Q: What is the target, and where does the binder sit on it?

A: It is a DUF3224 domain-containing protein from Actinomycetes, possibly just one domain of it. The site consists mostly of beta strands, against which a 90-residue minibinder sets its own strands and helices. Every structure and binding effect here, however plausible, is computed rather than measured.

Q: Here is the target sequence: MFTAAFDQSTGMGTYVAMESFEGALHGRSGAFNFAHSATTSGEDRQGEFFVIVPGSGTSELAGITGAGGITVDADGTHRIWFDYDLGK

And here is the starting binder: SNRAIFDLDDPKVVVSSGLPAKLKYDGGGPYHGISEREALRVLRRALRISREPNPLAKLREYLREAARRFDATISFSLAPGLLIVTITAN

Co-folded model of the target and the binder:
């Protein structure tokens, strides 16, 4: 679920999302959910919240927790990063 | 902790709202969903359409076609000065 609210006059957008990842982290395969929100004019993100949902991990990613975020490279490439722990 | 980084255009990063990853992944289904980048493109286009004179018919048509293309449910609310859009992957 991805909900965004826009001020039409400025284009300032605020979003809240429940998202998922499906694939591999450093050779460990699985999936998990993460919650993400921010306010943006299209260039920078302000007030970013990004958490890996505890208990959402599957397969080799079971027990995953952590944080993350979105960054934009100098060339305009949008990247997502996770700082995670598998527990134990 | 460990850090992993991906390009948002990488198909491994899937916006799958409203479904627990456990149900989708363990069910053996294909990796489908609207990416965050695709969702942002839909949202920007919806914003542009919302600013036109008499935008409602065009906005409904555009979001209906986007919902079909990405296998999603898309709803919106439009008031003076404010547009809200919700995208939920099916």
């Amino acid at each position: 679920m991805f909900t965004a609210a826009f001020d039409q006059s400025t284009g300032m957008g605020t979003y809240v999302a429940m998202e998922s990842f499906e694939g591999a982290l450093h050779g460990r395969s699985g999936a998990f959910n993460f919650a993400h929100s921010a306010t943006t004019s299209g260039e920078d993100r302000q007030g970013e919240f990004f958490v890996i949902v505890p208990g959402s991990g599957t397969s080799e990613l079971a027990g995953i927790t952590g944080a993350g975020g979105i960054t934009v490279d100098a060339d305009g490439t949008h990247r997502i990063w996770f700082d995670y722990d598998l527990g134990k | 902790s460990n850090r992993a980084i991906f390009d948002l255009d990488d198909p491994k990063v899937v916006v799958s709202s409203g479904l627990p990853a456990k149900l989708k992944y363990d069910g053996g289904g294909p990796y489908h969903g609207i990416s965050e980048r695709e969702a942002l493109r839909v949202l920007r286009r919806a914003l542009r359409i919302s600013r036109e004179p008499n935008p409602l018919a065009k906005l409904r048509e555009y979001l209906r076609e986007a919902a079909r293309r990405f296998d999603a449910t898309i709803s919106f609310s439009l008031a003076p000065g404010l547009l809200i859009v919700t995208i939920t992957a099916n």

How do they meet?

A: Binder strand 1 pairs with target I80, F82 and Y84 through backbone hydrogen bonds, and strand 4 does the same with target F2, A4 and F6. Two helices add side-chain contacts. This design is the first baseline, meaning the best so far, against which a variant is judged.

Q: What does V14P do, in binder strand 2?

A: It is a large predicted loss. The valine only grazes target S20 and F21, yet the variant has no reliably modelled binding position. Proline lacks a backbone NH and restricts the chain, so it may distort the strand.

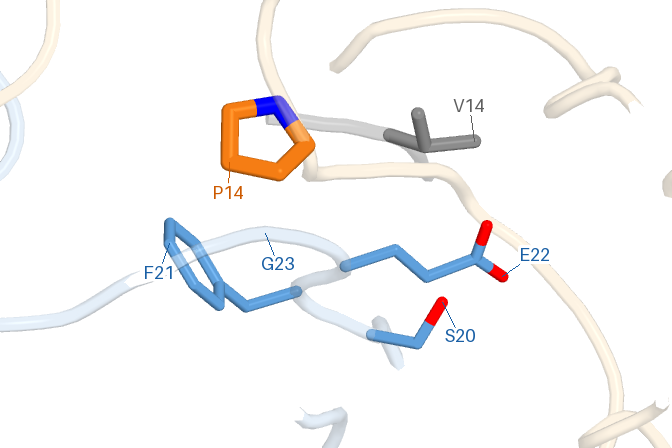
V14P overlaid on the baseline pose, with the old side chain gray, the new one orange and target S20, F21, E22 and G23 blue. Dashes in these pictures mark polar contacts in a single prediction; the text follows the consensus of the predictions, so the two can differ.

Q: And L19F, in the following loop?

A: That mutation is predicted to be very harmful. The leucine's backbone hydrogen-bonds to target N33, whereas the variant cannot be placed with confidence. A rigid ring may not fit this loop.

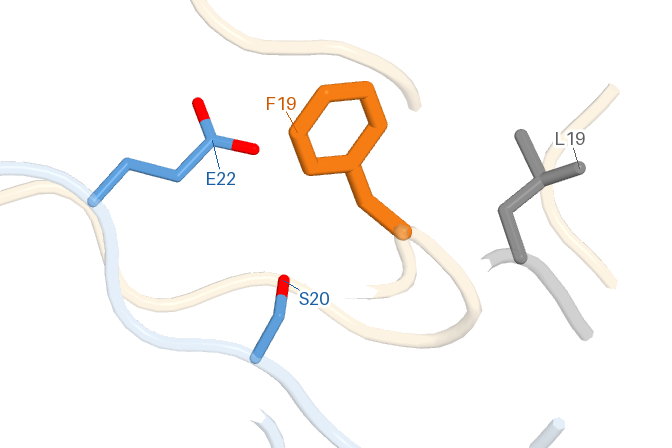
L19F laid onto the baseline pose, near target S20 and E22.

Q: What about R3I, in strand 1?

A: A large predicted loss follows. Arginine lies against target W81 and forms a salt bridge with D83. Isoleucine still touches D83 and keeps the backbone bond to target H26, but loses the bridge and the W81 contact. A new hydrogen bond from binder S1 to D83 apparently cannot replace a long, positive side chain.

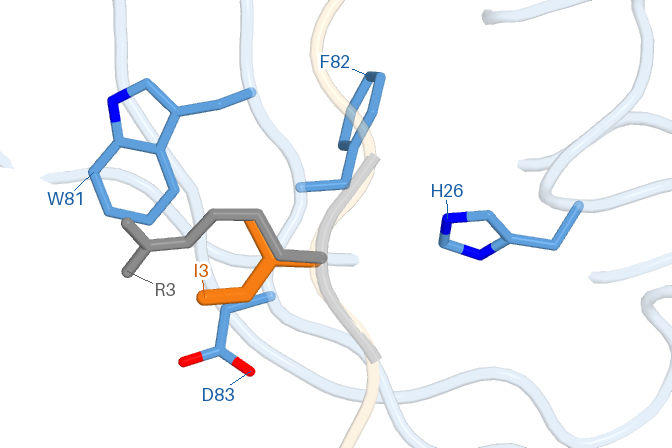
R3I with target H26, W81, F82 and D83.

Q: How does V15K fare, in strand 2?

A: It is predicted to be strongly harmful. Valine only brushes target E19 and S20. Lysine might seem suited to that glutamate, but no convincing complex emerges. Valine's preference for strands may matter more.

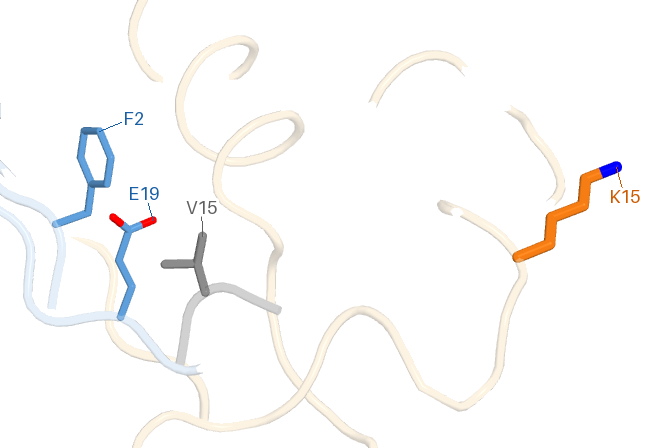
V15K superimposed on the baseline pose, with target F2 and E19.

Q: What comes of F6N, in strand 1?

A: A large predicted loss. The binder's phenylalanine sits among target F21, L25, I80 and F82, while the variant finds no dependable position. A polar amide is probably a poor match for this hydrophobic patch.

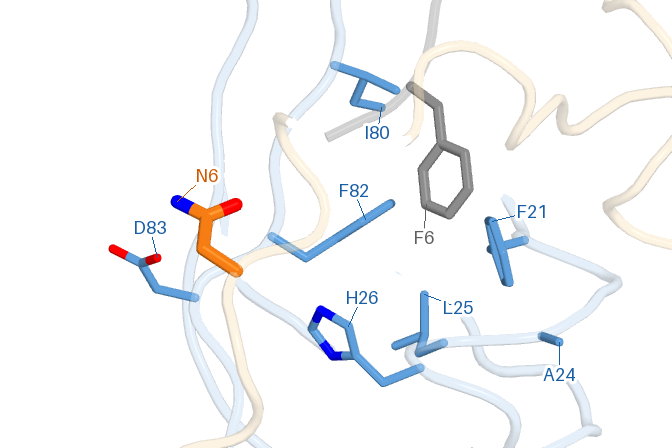
F6N overlaid on the baseline pose, with target F21, L25, I80 and F82.

Q: What happens with N2L, at the start of strand 1?

A: The predicted loss is large. Asparagine rests against target Y84 and pairs with its backbone, while the variant's placement is uncertain. Leucine could make the same backbone bond, so the contacts leave this unexplained.

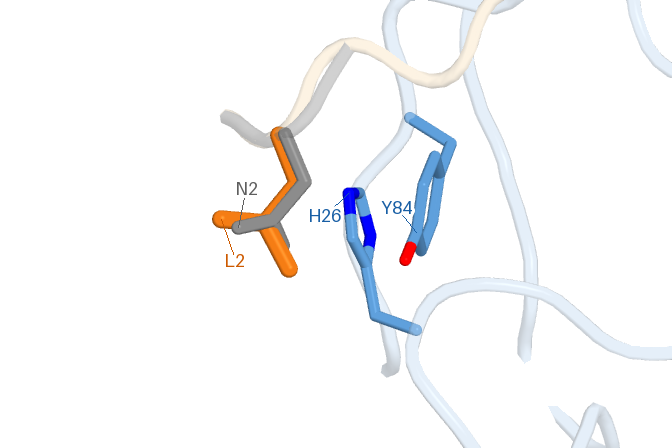
N2L beside target H26 and Y84.

Q: And A21I, in helix 1?

A: It is predicted to be very harmful. Alanine fits against target A31 and F32, and its backbone bonds to N33. Isoleucine also touches target S20 and N33, but the backbone bonds from binder positions 19 and 21 to N33 disappear, and binder K22 lets go of target G55 and S56. The extra bulk seems to push this segment out of place.

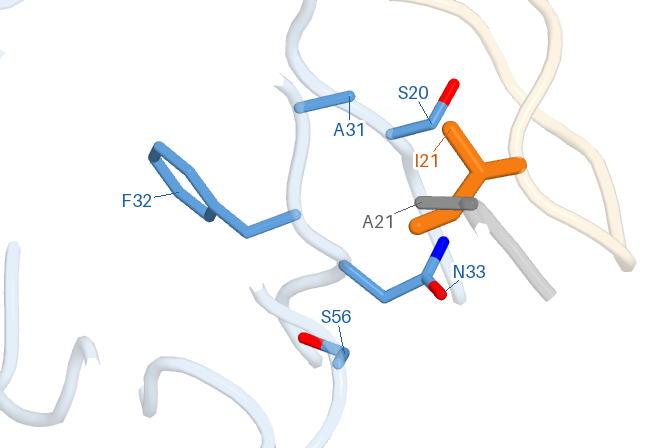
A21I with target S20, A31, F32, N33 and S56.

Q: What does P20H do, in the loop just before that helix?

A: It brings a large predicted loss. Proline hardly reaches target N33, whereas histidine lies against target S20 and A31. Binder residues 17 to 19 pick up contacts with target F2, S20 and M18, but binder L19 loses its bond to N33 and binder A21 leaves target A31 and F32. Proline may hold the loop in the shape those original contacts need.

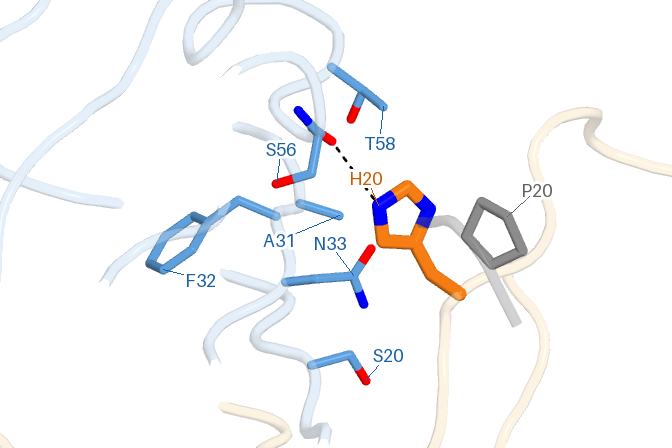
P20H with the baseline binder laid onto the variant's pose, near target S20, A31, F32 and N33.

Q: How about L43F, in helix 2?

A: This is predicted to be strongly harmful. Leucine nestles against target F2, A4 and F6, but with phenylalanine no trustworthy arrangement appears. The ring is probably too large for the space.

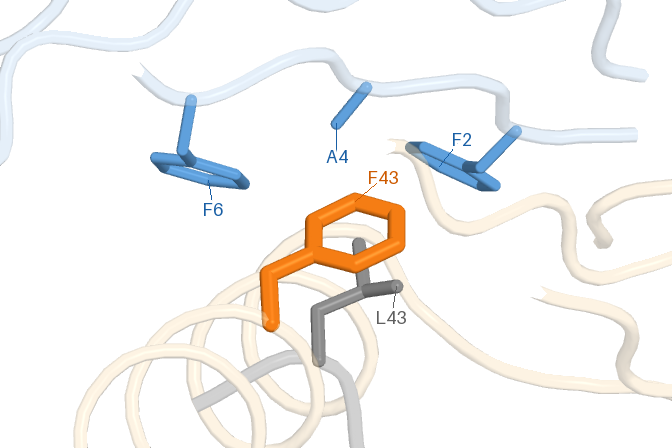
L43F facing target F2, A4 and F6.

Q: And L43G, at the same position?

A: That is a predicted gain, and the variant becomes the baseline. Glycine gives up leucine's packing and only skims target F6. Elsewhere on the helix, however, binder E36 now rests against target Y15 and hydrogen-bonds to Y15 and H36. Although glycine usually destabilizes helices, removing bulk here may let this one settle better against the target.

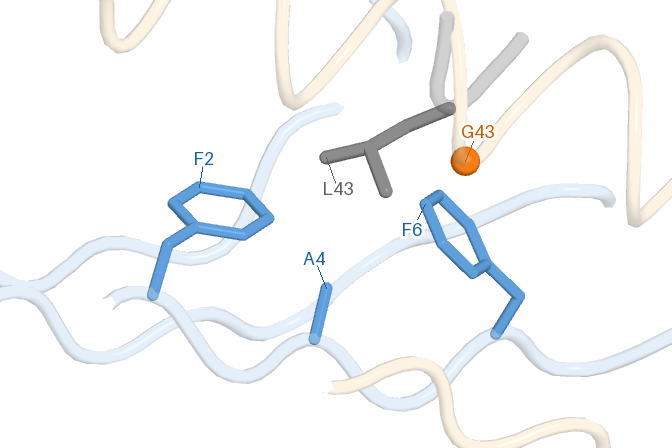
L43G facing target F2, A4 and F6.

Q: With G43 in place, what does L83E do in strand 4?

A: The result is a large predicted loss. Leucine pairs with target F6 through the backbone, and the variant cannot be positioned reliably. Glutamate could make that bond too, so its charge may instead disturb the strand or the binder's fold.

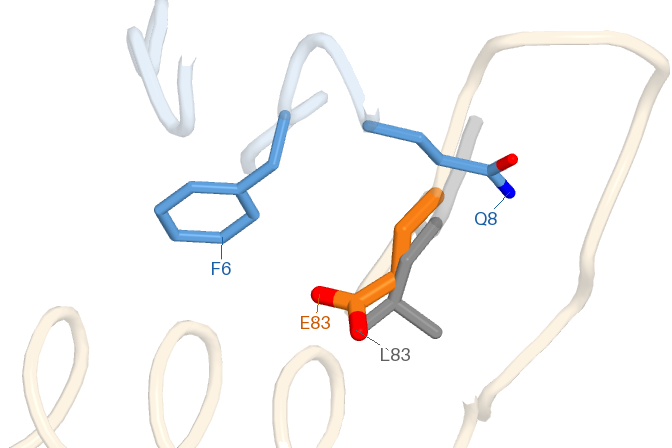
L83E near target F6 and Q8.

Q: What about R51E, in helix 2?

A: Reversing this charge is predicted to be very harmful. Arginine hydrogen-bonds to the backbone of target Q8, while glutamate scarcely meets that residue. Binder S50 also loses its backbone bond to Q8, and binder Y25 leaves target G30. New contacts from binder S17 to target M1 and binder L40 to target T40 do not compensate. The position seems to need a hydrogen-bond donor.

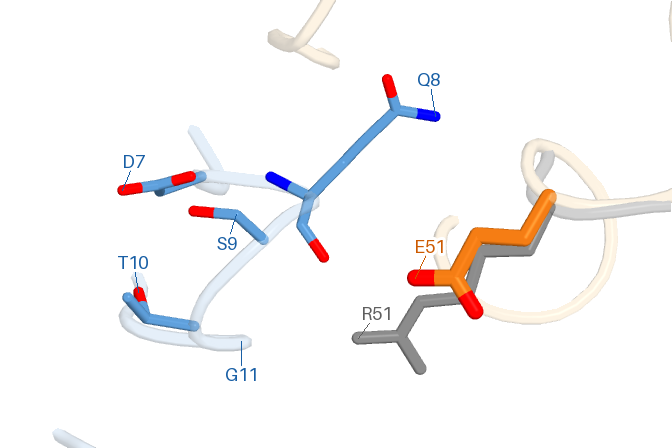
R51E alongside target D7, Q8, S9, T10 and G11.

Q: How does F6L fare, in strand 1?

A: It is predicted to be helpful, and joins L43G in the baseline. Leucine keeps the contacts with target F21 and L25 and the backbone bond to I80, though it no longer packs against I80 or F82. Binder A4 now reaches target L25, and binder L8 reaches target R79. A smaller side chain that is still hydrophobic may let its neighbours come closer.

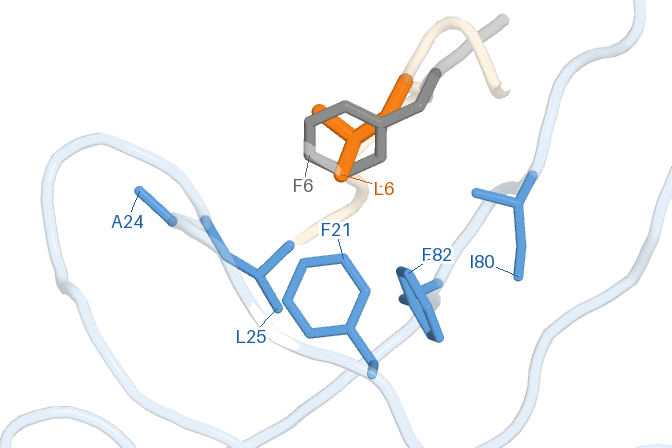
F6L among target F21, A24, L25, I80 and F82.

Q: What does V14P do on this baseline?

A: Again there is a large predicted loss. Valine here pairs with the backbone of target E22. Proline retains a backbone bond to E22 and touches both it and target F21, and new contacts appear elsewhere with target I80, H78 and E19. But binder A4 and L6 lose target L25, and binder V13 loses target F21. Proline may bend the strand enough to disturb that hydrophobic packing.

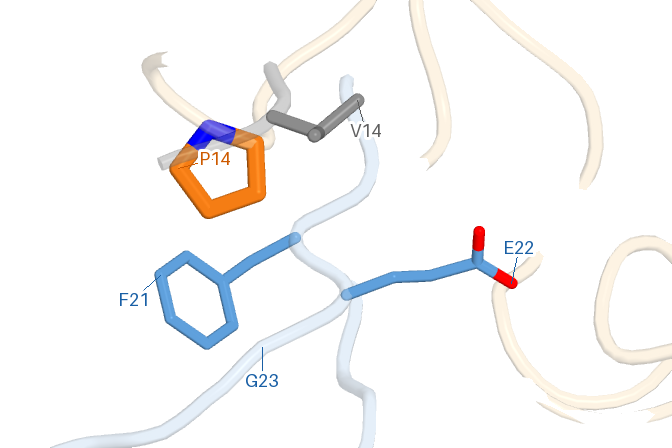
V14P with target F21, E22 and G23.

Q: And Y31K, in a binder loop?

A: This one is a predicted gain, so the baseline now carries L43G, F6L and Y31K. Neither tyrosine nor lysine makes lasting contact with the target, and binder L82 loses a backbone bond to target Q8. The contacts do not account for the improvement.

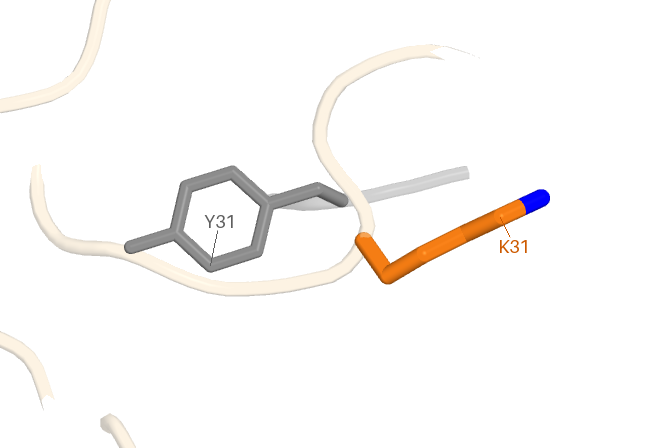
Y31K, with no target residue near enough to be drawn.

Q: What happens with G43I, in helix 2?

A: It is predicted to be harmful, so glycine stays. Where glycine only grazes target F6, isoleucine presses against both F2 and F6. Binder E36, L40 and V85 gain contacts as well, but binder R44 loses its bond to the backbone of target T40, and binder I87 stops packing against target F2. As with leucine and phenylalanine, bulk here seems to interfere with how the helix sits.

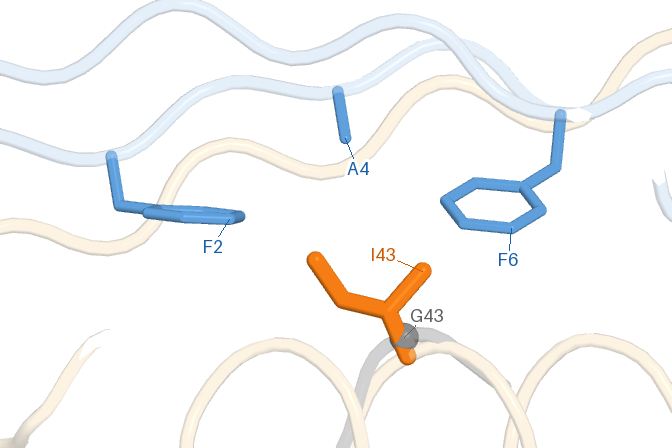
G43I next to target F2, A4 and F6.

Q: What about L6F, which restores the starting residue?

A: The reversal is a predicted loss. Phenylalanine adds target F82 to the contacts with F21 and L25, and binder L82 regains its bond to target Q8. However, binder A4 leaves target L25, binder L8 leaves target R79, and the side chain of binder N2 loses its bond to the backbone of target Y84. This again suggests that the ring holds its neighbours away.

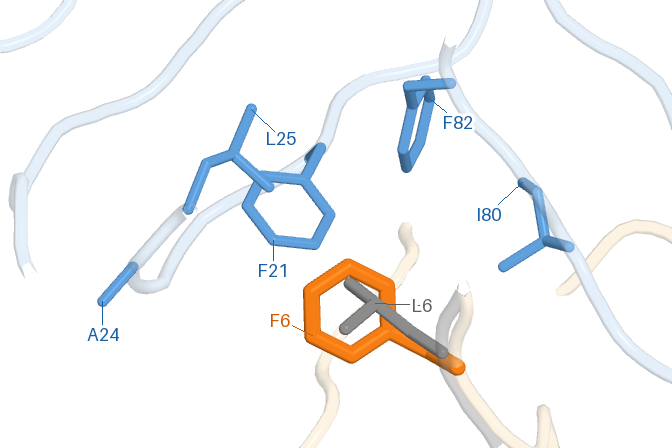
L6F among target F21, A24, L25, I80 and F82.

Q: And L40F, in helix 2?

A: That mutation is predicted to be harmful. Leucine touches target F2 and Y15, and phenylalanine extends to target F6 and T40 too. Despite further new contacts elsewhere, binder E36 loses a salt bridge with target R45, and binder R44 loses its bond to the backbone of target T40. Those polar links may be worth more than the added packing.

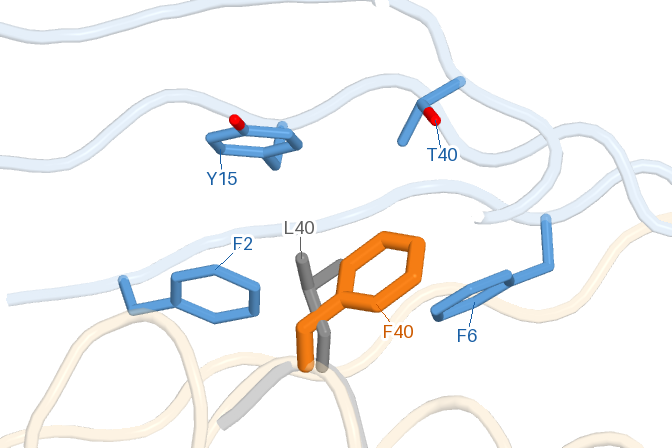
L40F with target F2, F6, Y15 and T40.

Q: Which design comes out best overall?

A: The one with F6L, Y31K and L43G, a large predicted gain over the start with a confidently modelled interface. Its sequence is: SNRAILDLDDPKVVVSSGLPAKLKYDGGGPKHGISEREALRVGRRALRISREPNPLAKLREYLREAARRFDATISFSLAPGLLIVTITAN

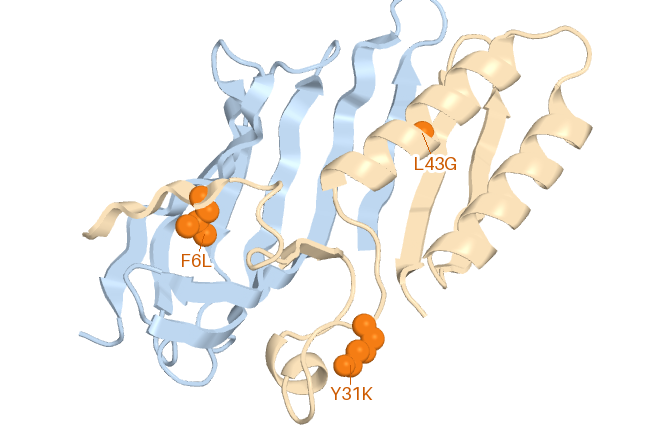
The whole final complex, with the target pale blue, the binder pale orange and the side chains that differ from the start as orange spheres.

Q: So what does this target want from a binder?

A: The predictions favor backbone pairing along three target stretches: binder strand 1 with I80 to Y84, strand 2 with S20 and E22, and strand 4 with F2 to F6. At binder position 6 they favor a medium-sized hydrophobic residue against target F21 and L25. Arginine suits position 3, for target D83, and position 51, for the backbone of target Q8.

They also favor small residues where the helices meet the target, alanine at 21 and glycine at 43. Leucine at 40 appears to leave room for the polar links from binder E36 to target R45 and from binder R44 to target T40. Lysine at 31 is preferred to tyrosine for no evident reason.

They disfavor proline at 14, lysine at 15, glutamate at 83, asparagine at 6, and the replacements tried for binder N2, L19 and P20. Added bulk at 21, 40 or 43 is also predicted to be harmful, even where the larger side chain touches more of the target.